Target, an ArsD family arsenic metallochaperone from Carnobacteriaceae: MKIEVFDKLVNETDDFDTRQEVQRVELILEGLGSLDSFETAYVVYGKDVFPEKVETLINEQTNNILPLTYIDDVLVKQSAHLTNEEFITHSGIEFSIEEEHEHDCNGGCCCGHHH

Starting design, an 84-residue minibinder: NNLEIIKADPNKVIAKDKDTGNVVVLSRIDPPGGDDDDDDDDDEYFLIIRFRPRGANPGDPLSIKDEDIRDLKRRLKALRRANQ

Here is the predicted structure of the unmutated complex.
């Protein structure tokens, strides 16, 4: 299965939510691409070469249609990234995402014993 | 352990369990709010993604052990120090 994401250039000066979403998608793509039978790519407009089919679509509808997600050369989503559930559904690969805050418990803030 | 390192850099580690084919991605992420005047370097934020290979049993846990995650965090910290 081939999964290709075409996106705008996102810089460290962009807002946190945008940067975090791109990071999520890139990590999911790298994880899926580490499994057998998957080929994944994250392709940036203005930095990488887009296929003519994609360039034509952008020219007709402007950069507002980015990001685009193609699976086996079929457009499956535009103007937003896939959610975690959509990635699972399209790939058939179960995965879970966990955010972990590692904090020094010297202040006693990690006590959850009231449960 | 049973983990084979697929990719490792100062920001992320990707590993595969040789026995199960499960993949884990461990990545350092920016804290919410982007406050650079936080002088407490003990605060680190991680994203952990656990992948099950295609055709695995649906009831099986998506398990990479906490011990193995701790080892991956240690490796990531070592790579960051080496690259500063």

The site combines an acidic strand edge, running from target E94 to E102, with a neighboring helix that bears target Q23, L27, I28 and E30. The binder's fourth strand pairs with that edge, backbone to backbone, and lays L47, I49 and F51 against the hydrophobic surface between helix and strand. All structures and binding outcomes here come from computation, and none has been measured. Each step edits the template, meaning the best binder so far.

Step 1 makes R50V in the pairing strand, where the arginine shares a backbone hydrogen bond with target S96 and a salt bridge with target E98. The modelled interface improves, and V50 joins the template. The backbone bond stays, while the salt bridge disappears, as does another between binder K16 and target D36. These losses do not explain the gain; perhaps compact, beta-branched valine better supports the strand conformation.

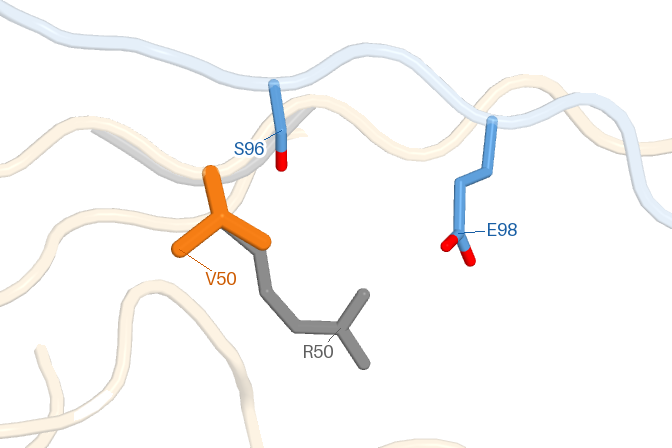
R50V beside target S96 and E98, with the old side chain gray, the new one orange and target residues blue. In every panel, a dashed line is a polar contact in that particular model; a bond that most other predictions lack is treated as absent in the text.

Step 2 tries L47M, replacing a strand leucine that rests against target L27, I97 and E99. Predicted affinity is about the same, so the template keeps leucine. Methionine holds those contacts and also reaches target R24, suggesting that either hydrophobic side chain fits.

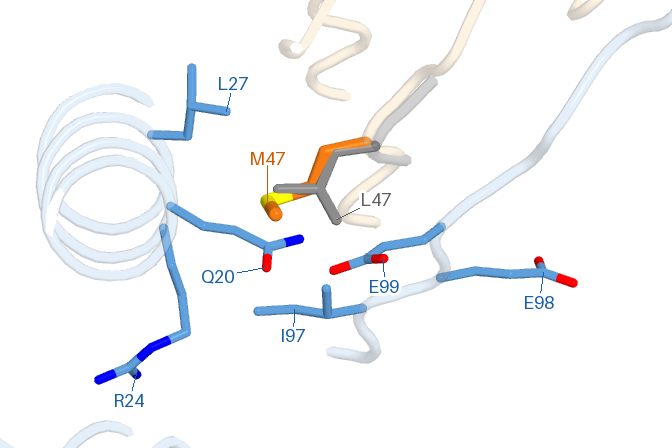
L47M among target R24, L27, I97 and E99.

Step 3 combines F46Y, L47D and I48L along the pairing strand. F46 lies against target E102, L47 against target L27, I97 and E99, and I48 against target E100. The combination is computed to be unfavorable and is dropped. Y46 and L48 keep their backbone bonds and both touch target E100, but D47 only grazes its neighbors. A carboxylate between hydrophobic residues and a glutamate is a plausible cost, though its effect is not isolated.

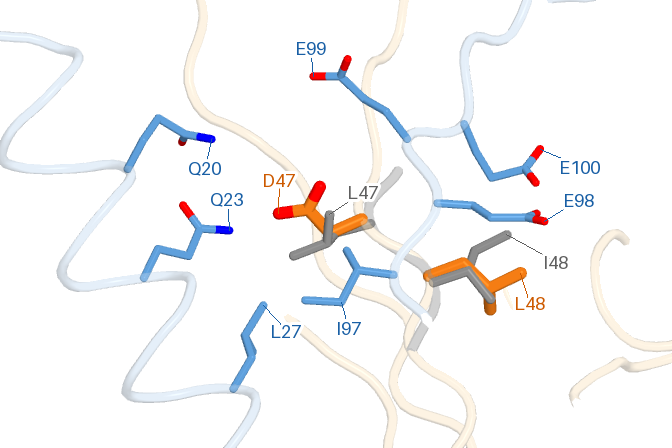
L47D and I48L near target L27, I97, E99 and E100.

Step 4 makes I14L in the second strand, where isoleucine leans on target E30. The modelled interface is essentially unchanged, and I14 stays. Leucine touches the same glutamate, so the branching pattern seems to matter little here.

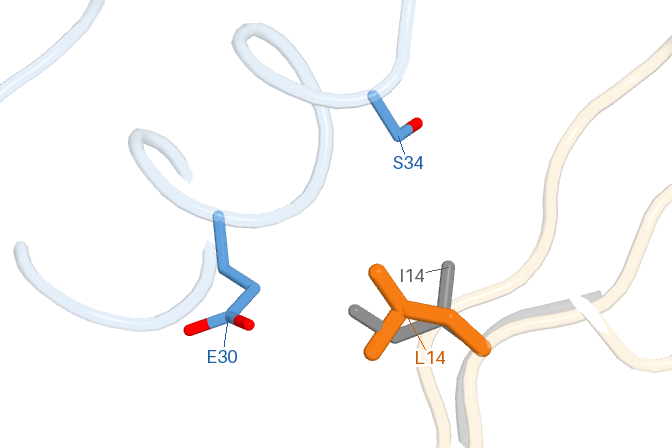
I14L with target E30 and S34.

Step 5 brings P31A, Y45F and F46E. The loop residue P31 grazes target F16, while Y45 and F46 lie against target H101 and E102, respectively. Predicted affinity is lower, and the template stands. A31 and F45 reproduce the old contacts, but E46 puts a negative charge near target E100 and E102. Repulsion is the likeliest explanation, although the other edits may contribute.

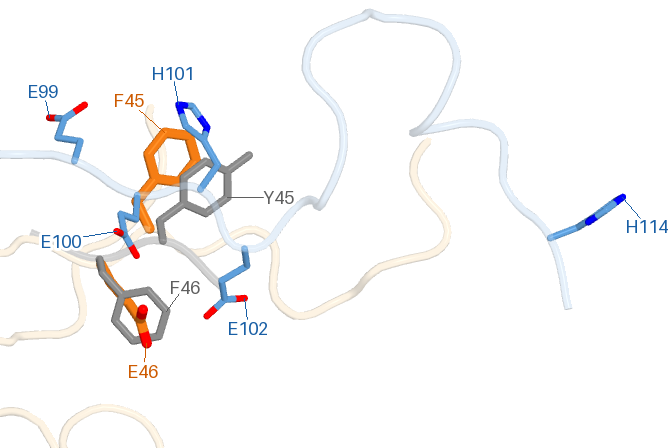
F46E and Y45F near target E100, H101 and E102.

Step 6 applies K7H, D36E and F51V. K7, in the first strand, forms a salt bridge with target E30, and binder D36 sits in a loop without a lasting partner. F51 nestles among target I28, G31, L32, I93 and F95. The modelled interface deteriorates, so none is kept. H7 loses the bridge, E36 remains unengaged, and V51 reaches only target G31, L35 and F95. Both the underfilled hydrophobic pocket and the missing charge pair could be responsible.

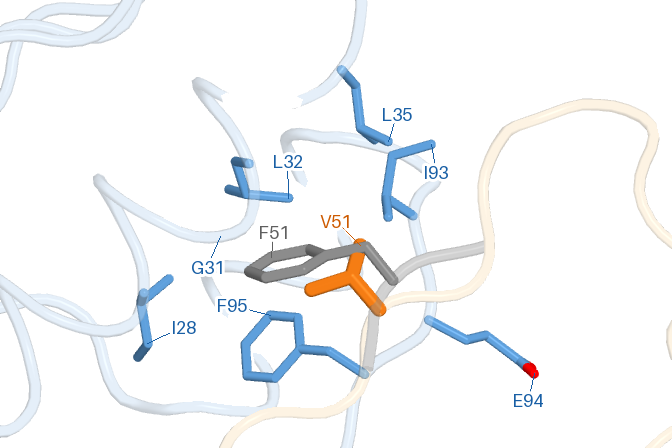
F51V among target I28, G31, L32, L35, I93 and F95.

Step 7 tests Y45N, at a strand position where the ring lies against target H101. The edit is computed to be roughly neutral and is not retained. Asparagine still touches the histidine and adds a hydrogen bond to it, which suggests that an aromatic ring is optional.

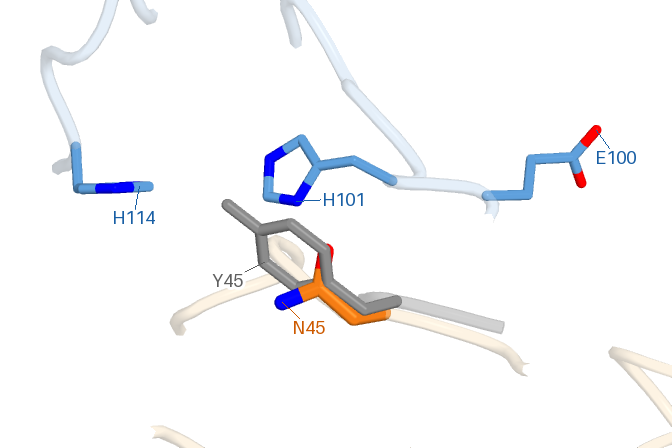
Y45N beside target E100 and H101.

Step 8 groups D36S, F46A and I49L. Binder D36 has no stable contact, F46 touches target E102, and I49 sits among target L27, I28, F95 and I97. Predicted affinity is lower, and the edits are discarded. S36 stays free, A46 keeps only its backbone bond, and L49 loses target F95. The salt bridge from binder K77 to target E102 also goes. Thinner packing along the strand probably contributes, but no single edit can be blamed.

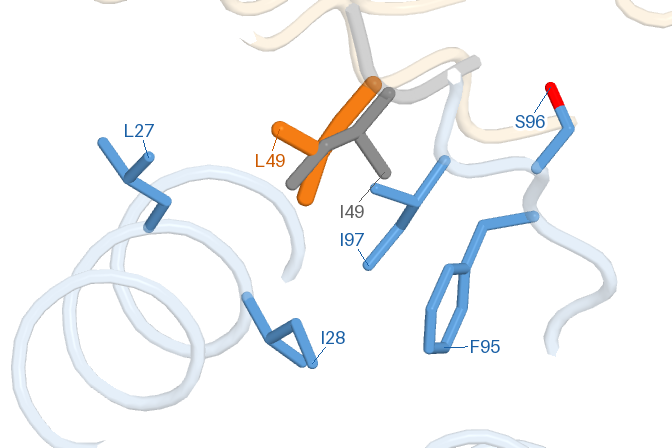
I49L among target L27, I28, F95 and I97.

Step 9 makes S27G, D42S and Y45E. Binder S27, in the third strand, touches target L27; the loop residue D42 skims target E102 and D104; Y45 rests on target H101. Predicted affinity hardly moves, leaving the template as it is. G27 and S42 make only glancing contact. E45 hydrogen-bonds to target H101 but approaches the like charge of target E99, so gains and costs may cancel.

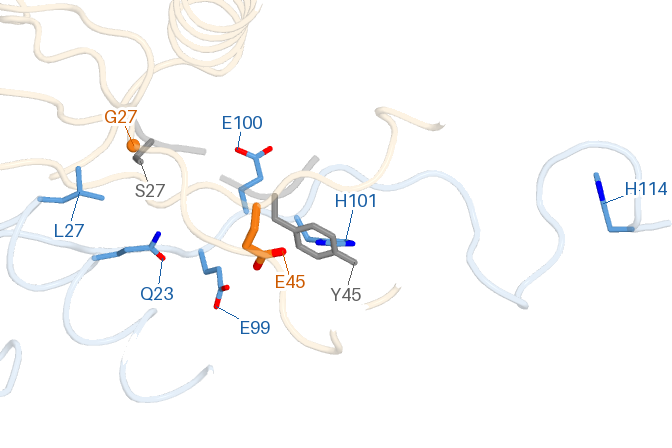
Y45E and S27G with target Q23, L27, E99 and H101.

Step 10 combines P31L, F46Y and L47M. P31 only brushes target F16, F46 lies against target E102, and L47 meets target L27, I97 and E99. The set is computed to be favorable, and all three edits enter the template. L31 now presses against target F16, as does binder I29. Y46 keeps its backbone bond to target E100 but leaves target E102, and M47 contacts target R24 and L27. Since L47M alone is neutral in step 2, hydrophobic cover for the target phenylalanine is an attractive explanation, though P31L is not tested alone.

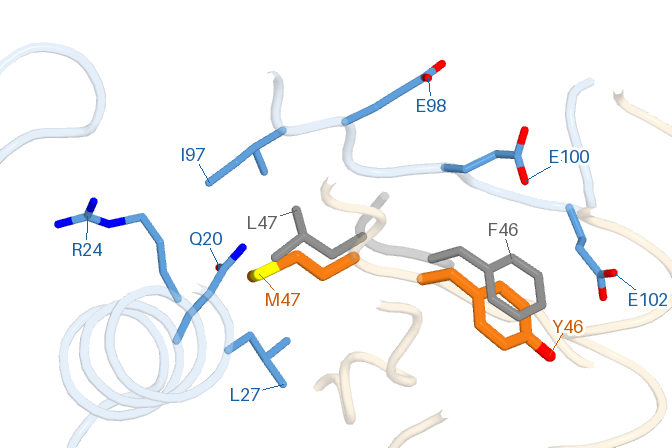
L47M and F46Y near target R24, L27, E100 and E102.

Step 11 introduces I14M, D43S and L62P. I14 touches target E30; in the loops, D43 hydrogen-bonds to target H101 and L62 covers target E94, F95 and S96. The modelled interface deteriorates, and the set is rejected. M14 keeps its partner, S43 shifts to target H103, and P62 has no lasting contact. Binder R54 also lets go of target S91 and I93. Losing the leucine's cover may loosen this end of the interface, though the other edits could share the cost.

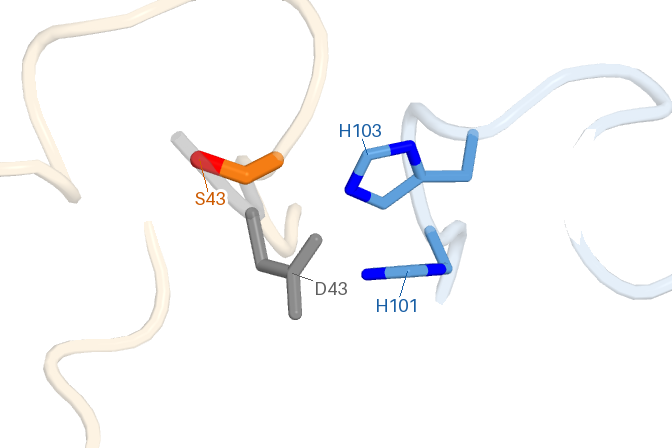
D43S with target H101 and H103.

Step 12 tries R54P in the loop after the pairing strand. The arginine lies along target F38 and I93 and hydrogen-bonds to the backbone of target S91. There is little change in predicted affinity, and R54 stays. Proline retains only the contact with target I93, so the arginine's extra interactions seem dispensable, or are offset by a stiffer loop.

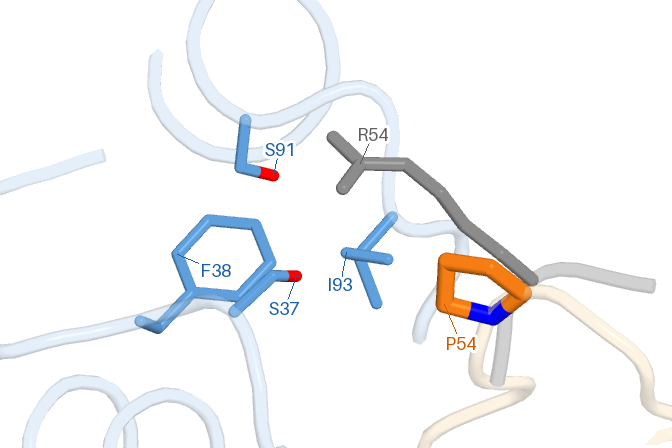
R54P near target F38, S91 and I93.

Step 13 makes I48L alone. The isoleucine pairs its backbone with target E98 and rests its side chain on target E100. Predicted affinity is lower, so I48 remains. Leucine preserves the backbone bond but loses the side-chain contact. Because the two residues are isomers, shape is the likely cause: moving the branch point changes both packing and strand preference.

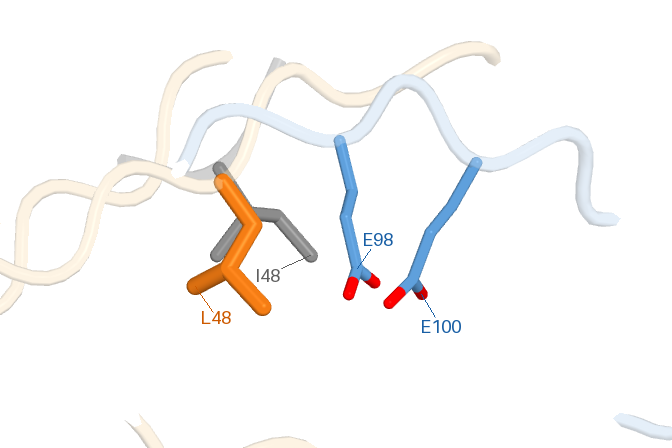
I48L beside target E98 and E100.

Step 14 applies I29L, Y46F and I48L. The loop residue I29 touches target F16 and E99, Y46 pairs with the backbone of target E100, and I48 leans on that same glutamate. This combination is computed to be unfavorable and is set aside. L29 trades target F16 for Q23, F46 regains target E102, and L48 again loses its packing against target E100. Step 13 suggests that I48L accounts for at least part of the decline.

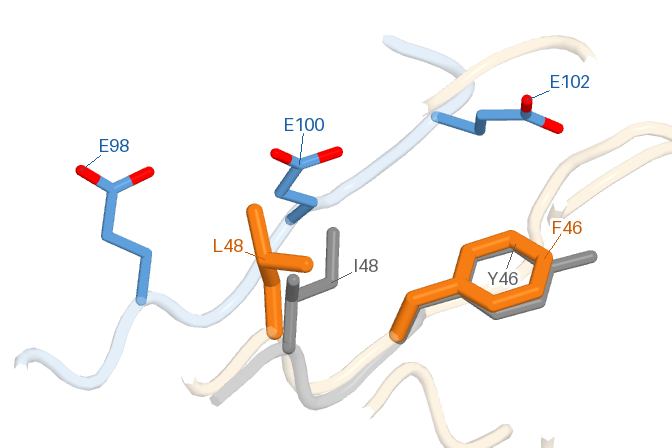
I48L and Y46F with target E98, E100 and E102.

Step 15 isolates I29L, where the isoleucine spans target F16 and E99. The modelled interface deteriorates, and the template keeps I29. Leucine loses both contacts and merely brushes target Q20 and Q23. Isoleucine's shape apparently lets this loop reach the target's helix and strand together.

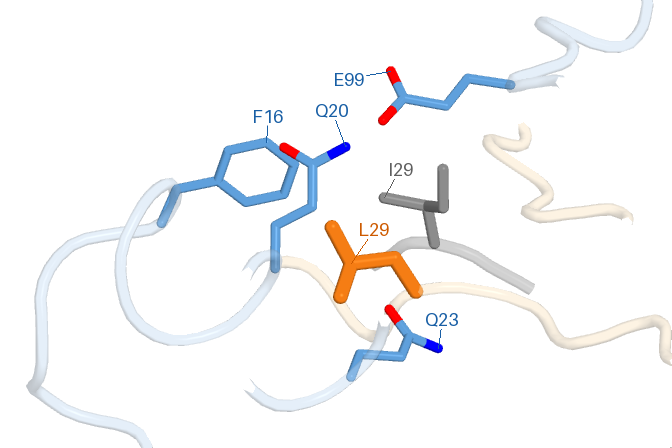
I29L among target F16, Q20, Q23 and E99.

Step 16 tests I48T, replacing the side chain that rests on target E100. The edit is computed to be unfavorable and is not kept. Threonine holds the backbone bond to target E98 but loses the packing, and binder I29 slips off target F16. Beta-branching alone thus seems insufficient; with step 13, this points to a need for both isoleucine's shape and its nonpolar bulk.

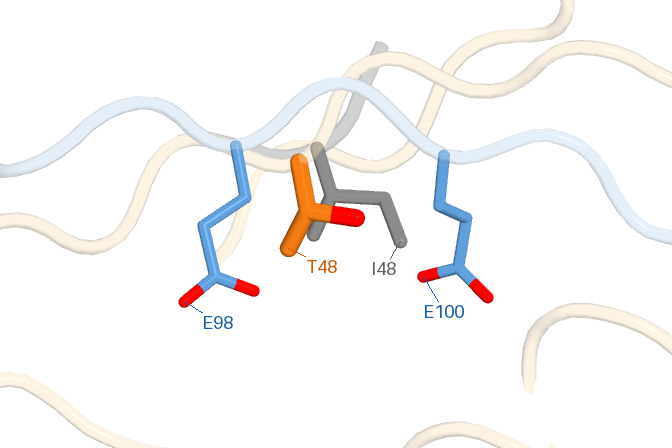
I48T beside target E98 and E100.

Step 17 groups I14L, D43N and V50R. I14 touches target E30, D43 hydrogen-bonds to target H101, and V50 pairs with the backbone of target S96. Predicted affinity is far lower, and the template stands. L14 moves to target S34, N43 loses the hydrogen bond, and R50 restores the salt bridge to target E98. Meanwhile binder L62 comes away from target E94, F95 and S96. Step 1 makes arginine a suspect, but the size of the drop may reflect the combination.

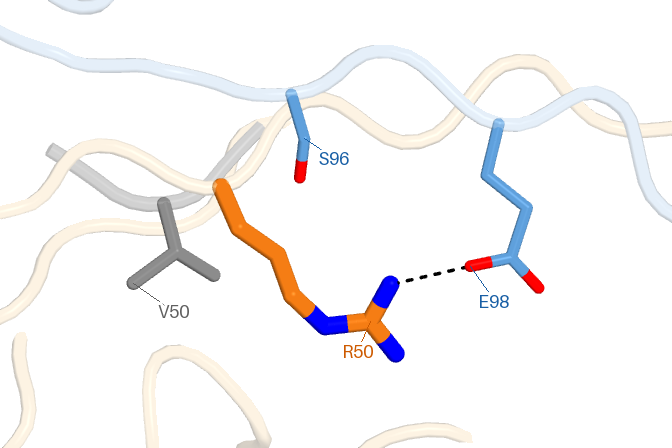
V50R with target S96 and E98.

Step 18 makes E44D at the start of the pairing strand, where the backbone hydrogen-bonds to target E102. The modelled interface holds about level, and E44 stays. Aspartate keeps that bond while placing its charge near the target glutamate. The backbone probably supplies most of what this position contributes.

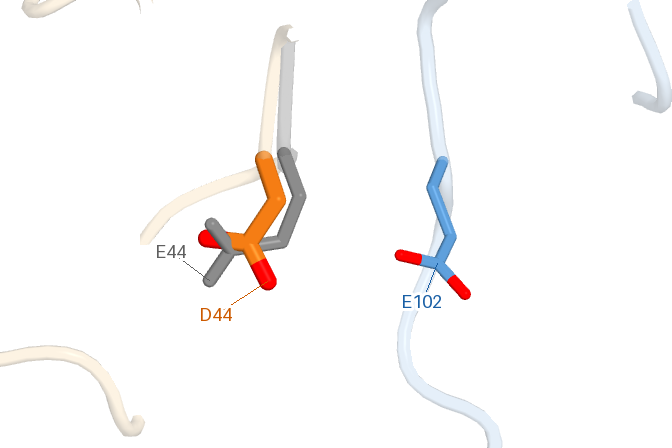
E44D beside target E102.

Step 19 combines D43T, V50Y and K73N. D43 hydrogen-bonds to target H101, V50 pairs with target S96, and K73 reaches from the binder's helix to form a salt bridge with target E100. The modelled interface deteriorates sharply, and the edits are dropped. T43 hydrogen-bonds to target H103 instead, Y50 lies against target E98, and N73 exchanges the bridge for a hydrogen bond to target E102. Binder R52 also loses its bridge to target E94. Bulk at position 50 and weaker charge pairing are both plausible causes, and this step cannot separate them.

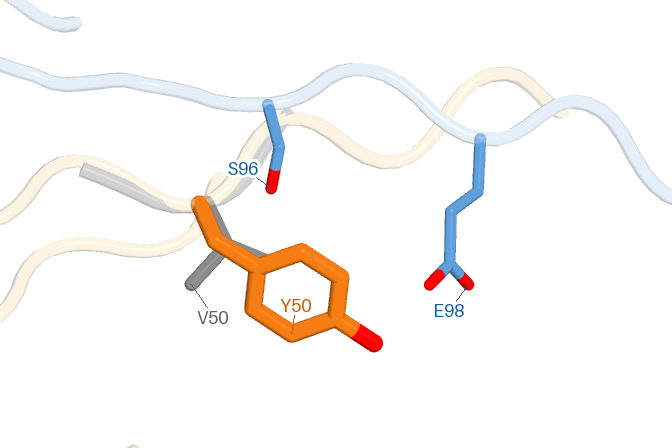
V50Y with target S96 and E98.

The best design carries R50V from step 1 and P31L, F46Y and L47M from step 10, and its predicted affinity is far higher than that of the start. Its interface is modelled with confidence.

Final design: NNLEIIKADPNKVIAKDKDTGNVVVLSRIDLPGGDDDDDDDDDEYYMIIVFRPRGANPGDPLSIKDEDIRDLKRRLKALRRANQ

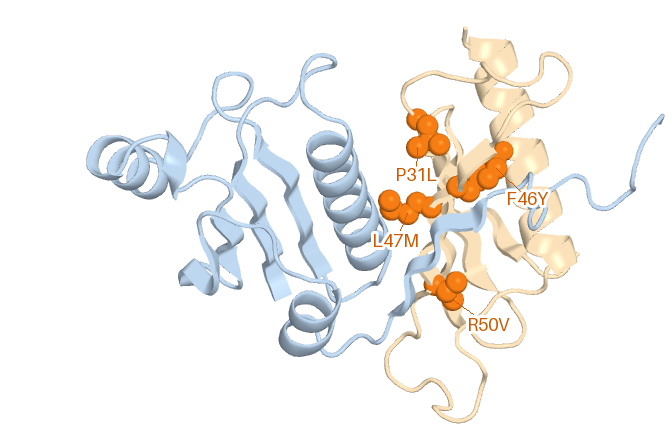
The whole final complex, with the target pale blue, the binder pale orange and side chains that differ from the start as orange spheres.

For this target, the predictions favor a binder strand that pairs with the acidic edge through the backbones of binder residues 44, 46, 48, 50 and 52. Between them, hydrophobic side chains fill the space beside the target helix: methionine or leucine at 47, isoleucine at 49 and phenylalanine at 51. The clearest preferences, each from single edits, are valine over arginine at 50, isoleucine over leucine or threonine at 48, and isoleucine over leucine at 29.

Combined edits give more tentative support to binder L31 against target F16, an aromatic residue at binder position 46, and binder L62 over target E94 to S96. The same holds for binder K7, K73 and K77, which face target E30, E100 and E102. Binder positions 14, 44, 45 and 54 tolerate the single edits tried there.

The predictions disfavor sets of edits that put acids at binder positions 46 or 47, a bulky residue at 50, a small one at 51 or proline at 62. Even on this acidic target, an added salt bridge does not guarantee higher predicted affinity, and side-chain shape along the paired strand appears to matter at least as much.